# Mutating a helical minibinder against a MarR-type protein

The target was an HTH marR-type domain-containing protein from Eubacteriales. Its binding site was a largely helical, hydrophobic surface bordered by polar and basic residues.

Target sequence: MDPFERSYEVVRRVKKLKDSLHGNMSRLFKEGNLTGPQGMVVGLLFRMGPLKISELSQQMGLSMSTVSGILDRLERDNIVYREKSETDGRVILVKITEEFKKNSKHSFSNMNHRWDKILDLATDEEIDRILEALDILERLVEESRNL

Starting 64-residue binder: LLEFLRDLTDSLIPEFRRAFQRYFARNADDDDDDDDDDDEDDVEELAELFFFLGVAIYIAAEDQ

Structure prediction before any mutation:
């Protein structure tokens, strides 16, 4: 007897898992008072290394003035800093501070340790089934985006 | 592994652009907004994932 509650069960379990897996990274993100745009800036800098403000603007799809405002907050919180090129004073590079790199590595190590524990609890067959289920869900979500 | 993480992270950038366009356009031009906060939650959740992936890439590249 499973009329329509199977859909609610999937949604509830996805939300519960999301909350469980975002522990230390979510706490660091929230405790740092990072907004979504600020998080993307920091993620881009970790992904690509130091970037020009124009490159951040291009990647984010935001104006340079908007990006500059996001950077002002990050710089005030000692998460990033701006550095002018000695060869071209019009080039400004944005970099992550060493303090924030250390904090981010620590949080990642805590998350990675948690994943190791989860993997130790599961058999290879269980992991394969989980990955298959996630593949199905990702495909269905992608197909639904043509609304 | 490193190339996989880079590809996954890069695939999220268009999602961010789409979400940012809705978020910033609504905040800049909106009169009286009764819409849900789902778009803001989606942007924040996407940013957390993107941040995590960025850190993973940085650590993997540093270990070379």
């Amino acid at each position: 007897m499973d009329p329509f509650e199977r859909s609610y069960e999937v949604v509830r379990r996805v939300k519960k898992l999301k909350d469980s897996l975002h522990g230390n990274m979510s706490r660091l993100f929230k405790e740092g008072n990072l907004t979504g745009p600020q998080g993307m800036v920091v993620g881009l800098l970790f992904r690509m290394g130091p970037l020009k403000i124009s490159e951040l603007s291009q990647q984010m799809g935001l104006s340079m003035s908007t990006v500059s405002g996001i950077l002002d907050r990050l710089e005030r919180d000692n998460i990033v800093y701006r550095e002018k090129s000695e060869t071209d004073g019009r080039v400004i590079l944005v970099k992550i501070t060493e303090e924030f790199k250390k904090n981010s590595k620590h949080s990642f190590s805590n998350m990675n340790h948690r994943w190791d524990k989860i993997l130790d609890l599961a058999t290879d067959e269980e992991i394969d089934r989980i990955l298959e289920a996630l593949d199905i869900l990702e495909r269905l979500v992608e197909e639904s985006r043509n609304l | 592994l490193l190339e996989f993480l880079r590809d996954l992270t890069d695939s999220l950038i268009p999602e961010f652009r789409r979400a940012f366009q809705r978020y910033f356009a609504r905040n800049a031009d909106d009169d009286d907004d009764d819409d849900d906060d789902d778009d803001e939650d989606d942007v924040e959740e996407l940013a957390e994932l993107f941040f995590f992936l960025g850190v993973a890439i940085y650590i993997a590249a540093e270990d070379q």

The binder met this site with two helices. Each step mutated the running best, initially the starting design, and was compared with it. All structures and binding effects came from computation rather than experiment.

## 1. F51Y+I59M+E62F

This combination was expected to reduce affinity greatly. In helix 2, F51 had occupied a hydrophobic patch including target V42, F46 and F100, I59 had touched target K105 and F108, and E62 had formed a salt bridge with that lysine. Phenylalanine cannot form this bridge, but the variant could not be placed reliably, leaving the cause unresolved.

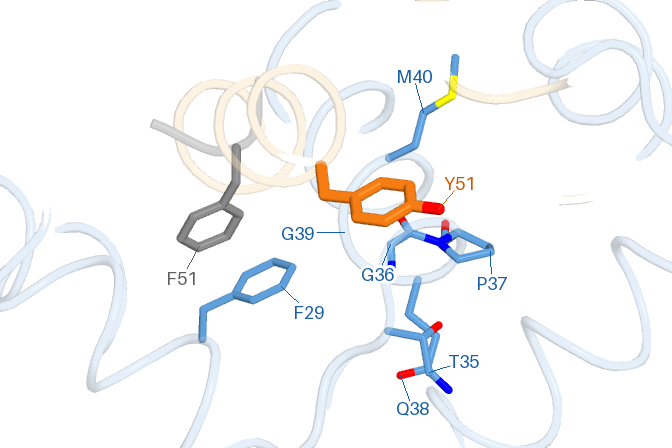
F51Y is overlaid on the earlier design's pose near target F29, G39 and M40, with the old side chain gray, the new one orange and target residues blue. The close-ups each come from a single predicted structure, whose polar contacts are dashed; the description keeps to bonds found in a majority of the models.

## 2. I13Q+E40A

I13Q+E40A gave a poorer predicted binder. In helix 1, I13 had rested against target M40 and Q59, whereas Q13 hydrogen-bonded to target R47 and Q59. Position 40 made no lasting contact either way. The new bonds may not have compensated for the lost packing.

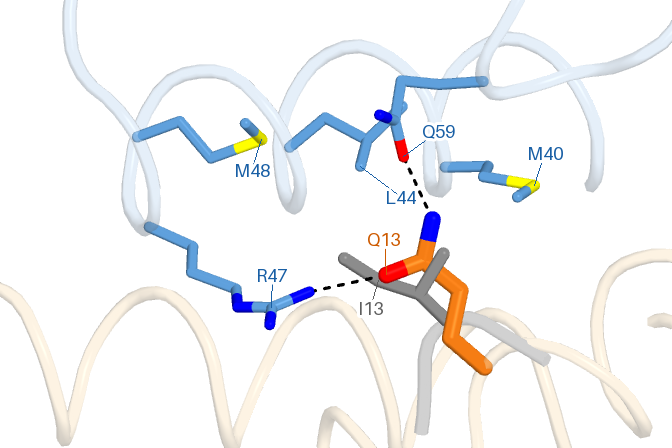
I13Q is shown with target M40, R47 and Q59.

## 3. E48T+F51Y+I59L

Predicted affinity was essentially unchanged. T48 kept target F29 and exchanged S26 for H22 and M25, while L59 retained isoleucine's partners. Y51 stayed against target V42, F46 and F100 and hydrogen-bonded to target S104. Its tolerance here suggested that F51Y alone did not explain step 1. The starting design was retained.

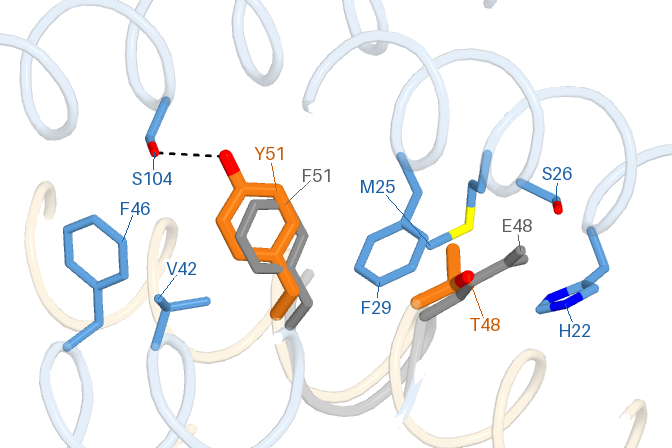
F51Y and E48T are shown with target H22, F29, F46 and S104.

## 4. F50H+F51W+F52M

These mutations were computed to be strongly unfavorable. The consecutive phenylalanines had covered a hydrophobic stretch including target M40, F46 and F108. No dependable complex emerged, although added polarity at 50, bulk at 51 or lost aromatic surface at 52 could each have disturbed the fit.

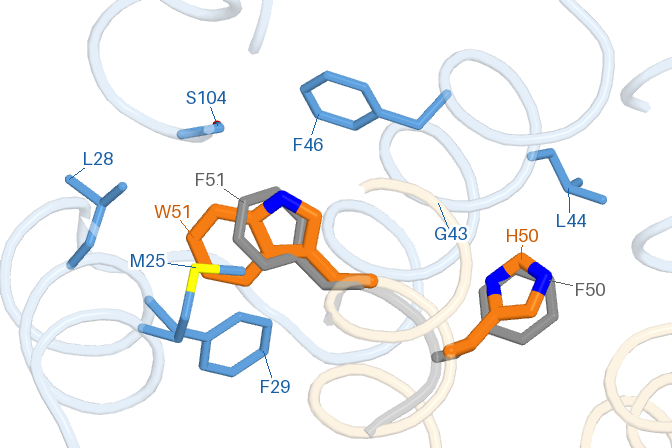
F51W and F50H are shown with target F29, G43, L44 and F46.

## 5. R17Q+F20L+V55L

This set was expected to enhance affinity and became the running best. Q17 kept arginine's hydrogen bond to the backbone of target Q59, added one to that of Q58, and lay against target M60. L20 gave up target G36 but retained P37, M40, M60 and L62. L55 kept valine's partners, target F46, S104 and F108. The added backbone bond plausibly helped, though no mutation was tested alone.

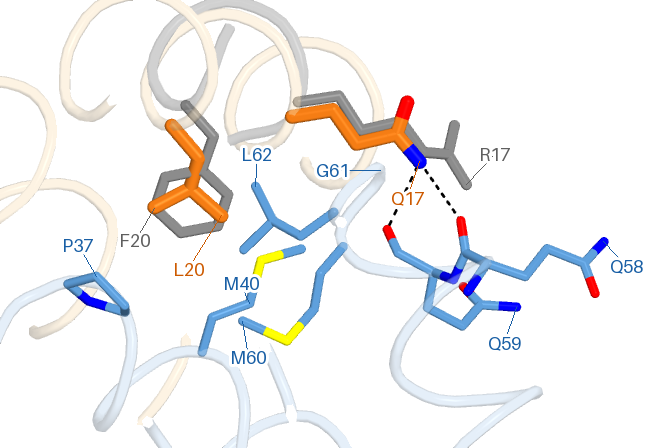
F20L and R17Q are shown with target P37, Q58, Q59, M60 and L62.

## 6. L20F+Y23F

The pair was computed to be unfavorable. F20 reached the same target residues as leucine, but F23 lost tyrosine's contact with target P37, and binder Q17 no longer packed against target Q59 and M60. The larger ring at 20 may have displaced its neighbor, though Y23F could also have been responsible.

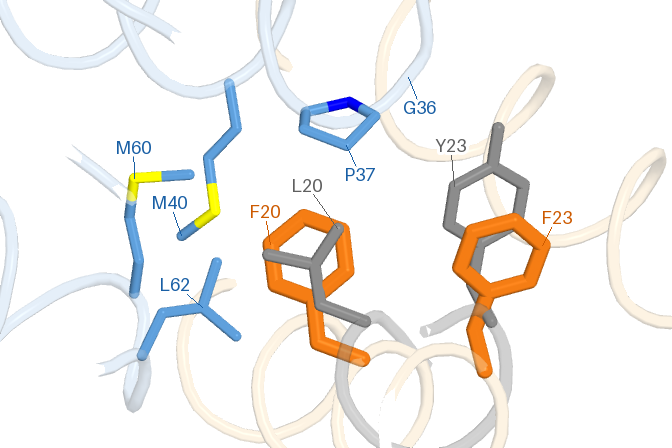
L20F and Y23F are shown with target P37, M40, M60 and L62.

## 7. T9Q+Q17L+Y58M

A poorer predicted binder resulted. Q9 added a hydrogen bond to target R47, and M58 preserved tyrosine's contacts with target F46, K101 and K105. L17 touched target M40 and M60 but lost the backbone bonds to Q58 and Q59, which a hydrocarbon side chain cannot make. Binder L20 also left target M60 and L62, suggesting that Q17 had helped seat helix 1.

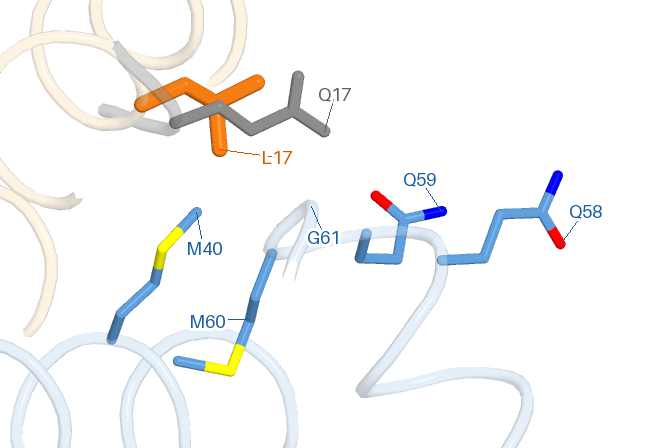
Q17L is shown with target M40, Q58, Q59 and M60.

## 8. Q17M+E44D+F50A

A large reduction in affinity was expected, and the binding mode became uncertain. The mutations removed the hydrogen-bonding amide at 17, shortened the acid that had paired with target K30, and deleted the ring covering target M40, G43 and L44. Any of these could have contributed.

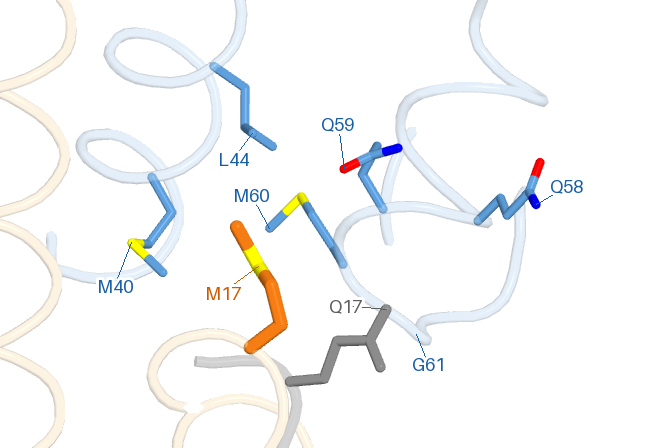
Q17M is shown with target M40, Q58, Q59 and M60.

## 9. F4L+V43T+I57D

These changes were computed to be unfavorable. Position 4 remained peripheral, and T43 met target G36 as valine had. I57 had lain against target R47, which D57 only grazed, forming no salt bridge despite its opposite charge. Lost packing there, or the loss of binder Q17's bond to target Q58, may have mattered.

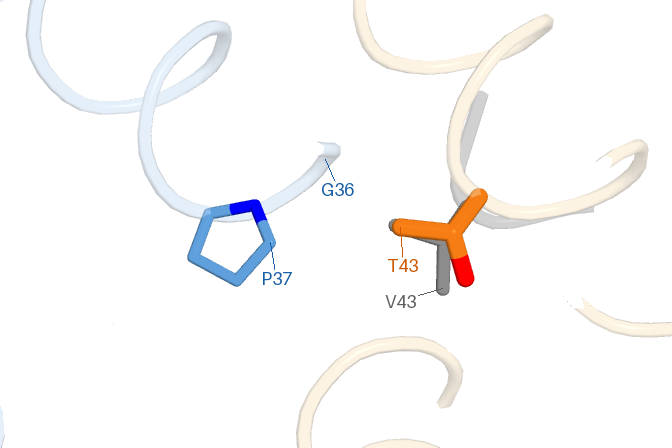
V43T is shown with target G36 and P37.

## 10. F4L+L20V

F4L+L20V was expected to reduce affinity. Neither residue at 4 engaged the target consistently. V20 kept target P37 and L62 but lost M40 and M60, so valine was probably too short to span this patch.

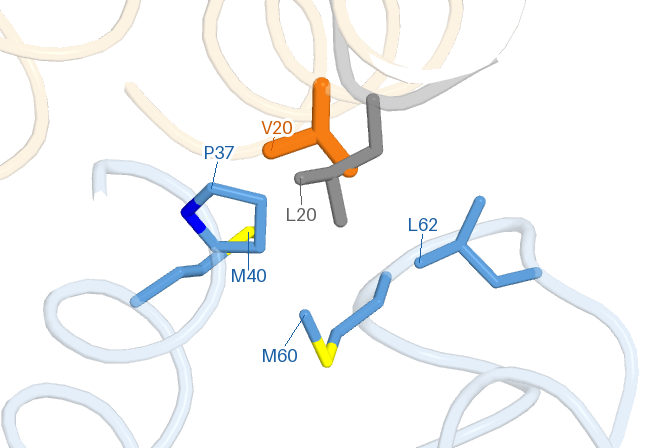
L20V is shown with target P37, M40, M60 and L62.

## 11. T9R+V43S+A47P

The variant was a much poorer predicted binder and had no well-defined placement. T9 had contacted target R47, where another arginine could cause repulsion. V43 and A47 had both rested on target G36; serine offered less nonpolar surface, and proline could have distorted helix 2.

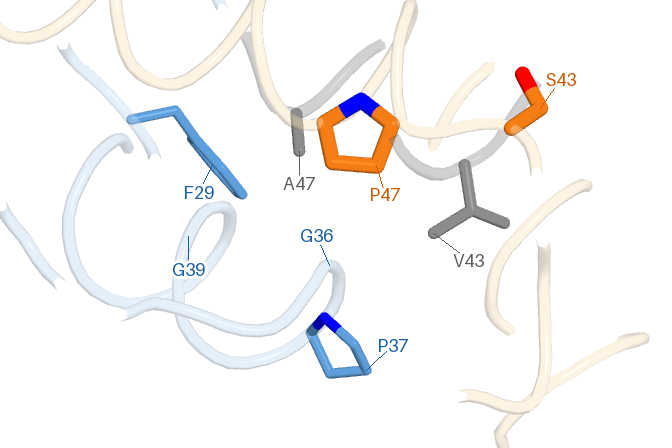
A47P and V43S are shown with target F29, G36, P37 and G39.

## 12. E44M+F51L

These mutations were computed to be roughly neutral and were not carried forward. M44 traded the salt bridge with target K30 for contact with target F29 and T35. L51 kept target F29, V42 and F46, losing F100 but reaching M25 and L28. An aromatic ring therefore appeared dispensable at 51, at least alongside M44.

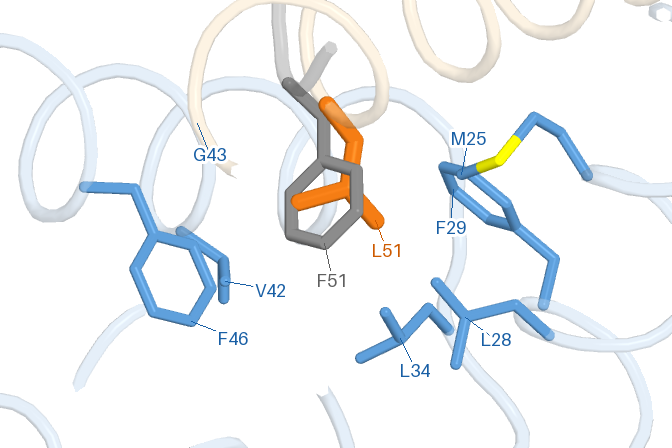
F51L is shown with target M25, L28, F29, V42 and F46.

## 13. T9F+F24Y+D63N

This variant was a better predicted binder and replaced the running best. Threonine at 9 had touched only target R47, whereas F9 also covered G43 and L44. Y24 kept phenylalanine's partners, target P37, L62 and T66, and position 63 stayed clear of the interface. Broader hydrophobic coverage by F9 was a plausible explanation, though it was not isolated.

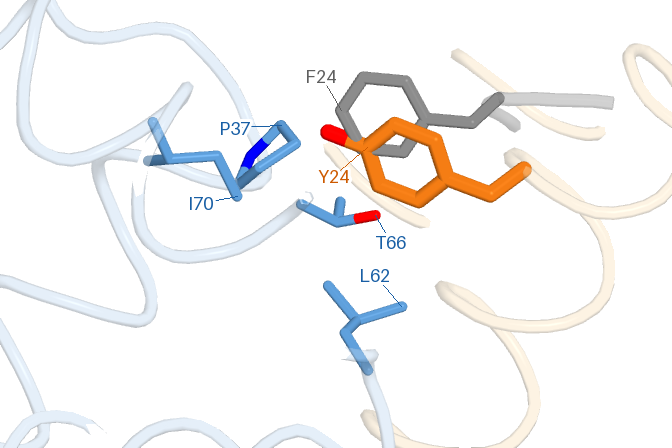
F24Y is shown with target P37, L62, T66 and I70.

## 14. F16P+L20I+E44K

Affinity was expected to fall. P16 still touched target M40, but proline may have strained helix 1. I20 lost target M60, as valine had, hinting that branching near the backbone fitted poorly here. Position 44 made only marginal contact with either charge.

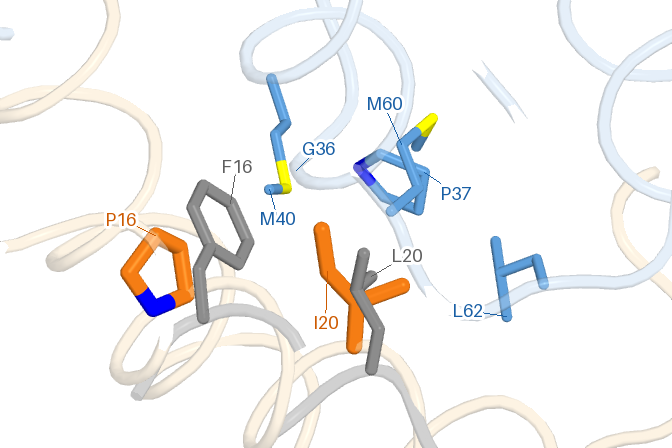
L20I and F16P are shown with target P37, M40, M60 and L62.

## 15. A47G+E48M

The pair was computed to be favorable and became the running best. A47 had packed against target F29, G36 and G39, which G47 only brushed. M48 lost glutamate's hydrogen bond to target H22 but stayed against S26 and F29, and binder V43 gained target P37. Glycine may have allowed a closer approach, and methionine may have better suited the aromatic surface, but the contacts did not clearly explain the gain.

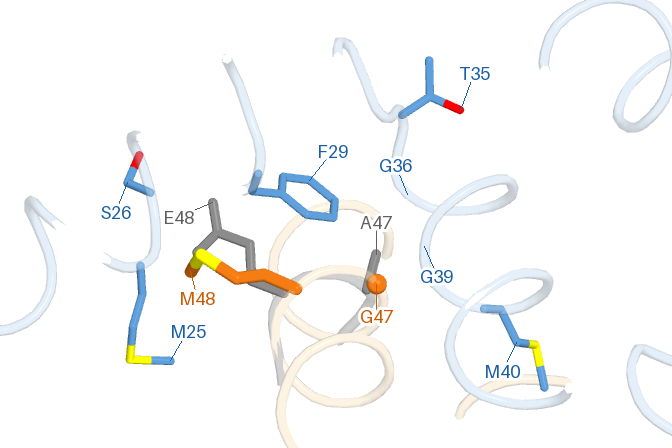
E48M and A47G are shown with target S26, F29, G36 and G39.

## 16. I13Y+Y24W+I59W

This set was expected to reduce affinity sharply. Y13 hydrogen-bonded to target Q59, which isoleucine had scarcely reached. W24 kept tyrosine's partners, and W59 added contact with target K101 and a hydrogen bond to target S104. However, binder Q17 lost its packing against target Q59 and M60, and binder F51 left target F46. The added bulk may have unseated these residues.

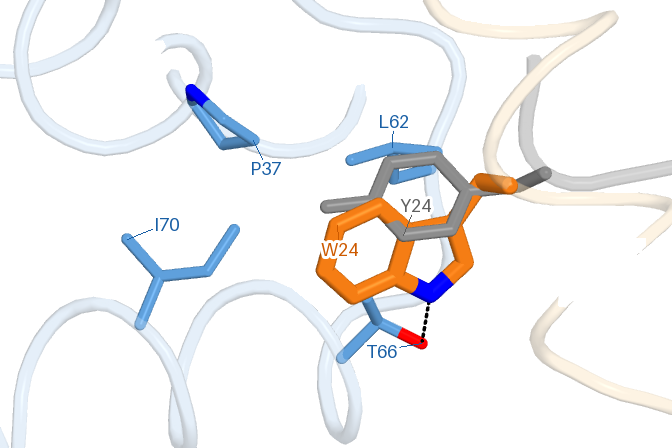
Y24W is shown with target P37, L62, T66 and I70.

## The resulting design and the target's preferences

The best design came from step 15 and carried T9F+R17Q+F20L+F24Y+A47G+E48M+V55L+D63N. It was a far better predicted binder than the starting design, with a confidently modelled interface.

Final binder: LLEFLRDLFDSLIPEFQRALQRYYARNADDDDDDDDDDDEDDVEELGMLFFFLGLAIYIAAENQ

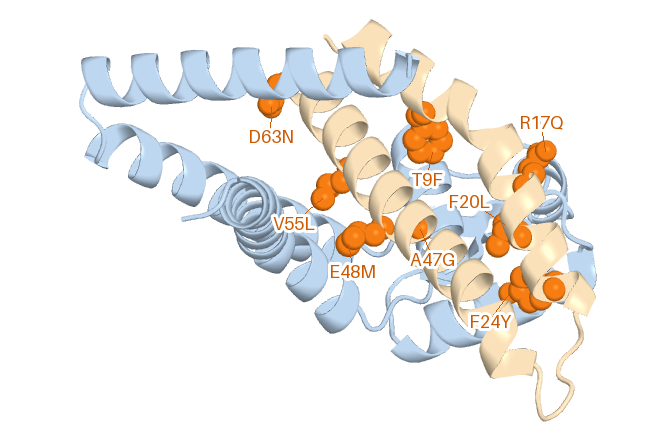
The whole final complex is shown with the target pale blue, the binder pale orange and side chains differing from the start as orange spheres.

On helix 1, the predictions favored phenylalanine at 9 over target G43, L44 and R47, glutamine at 17 to bond with the backbone of target Q58 and Q59, and leucine at 20 with tyrosine at 24 over target P37 and L62. Binder D10 and E62 supplied salt bridges to target R47 and K105.

On helix 2, they favored glycine at 47 together with methionine at 48 near target F29, and a hydrophobic face of F50, F51, F52, L55, Y58 and I59 spanning target M40, F46 and F108. Position 51 also tolerated tyrosine or leucine.

Because mutations came in groups, these preferences remained inferences. The predictions argued against helical prolines, nonpolar residues at 17, valine or isoleucine at 20, replacing F50 with a small or polar residue, and adding several bulky rings at once.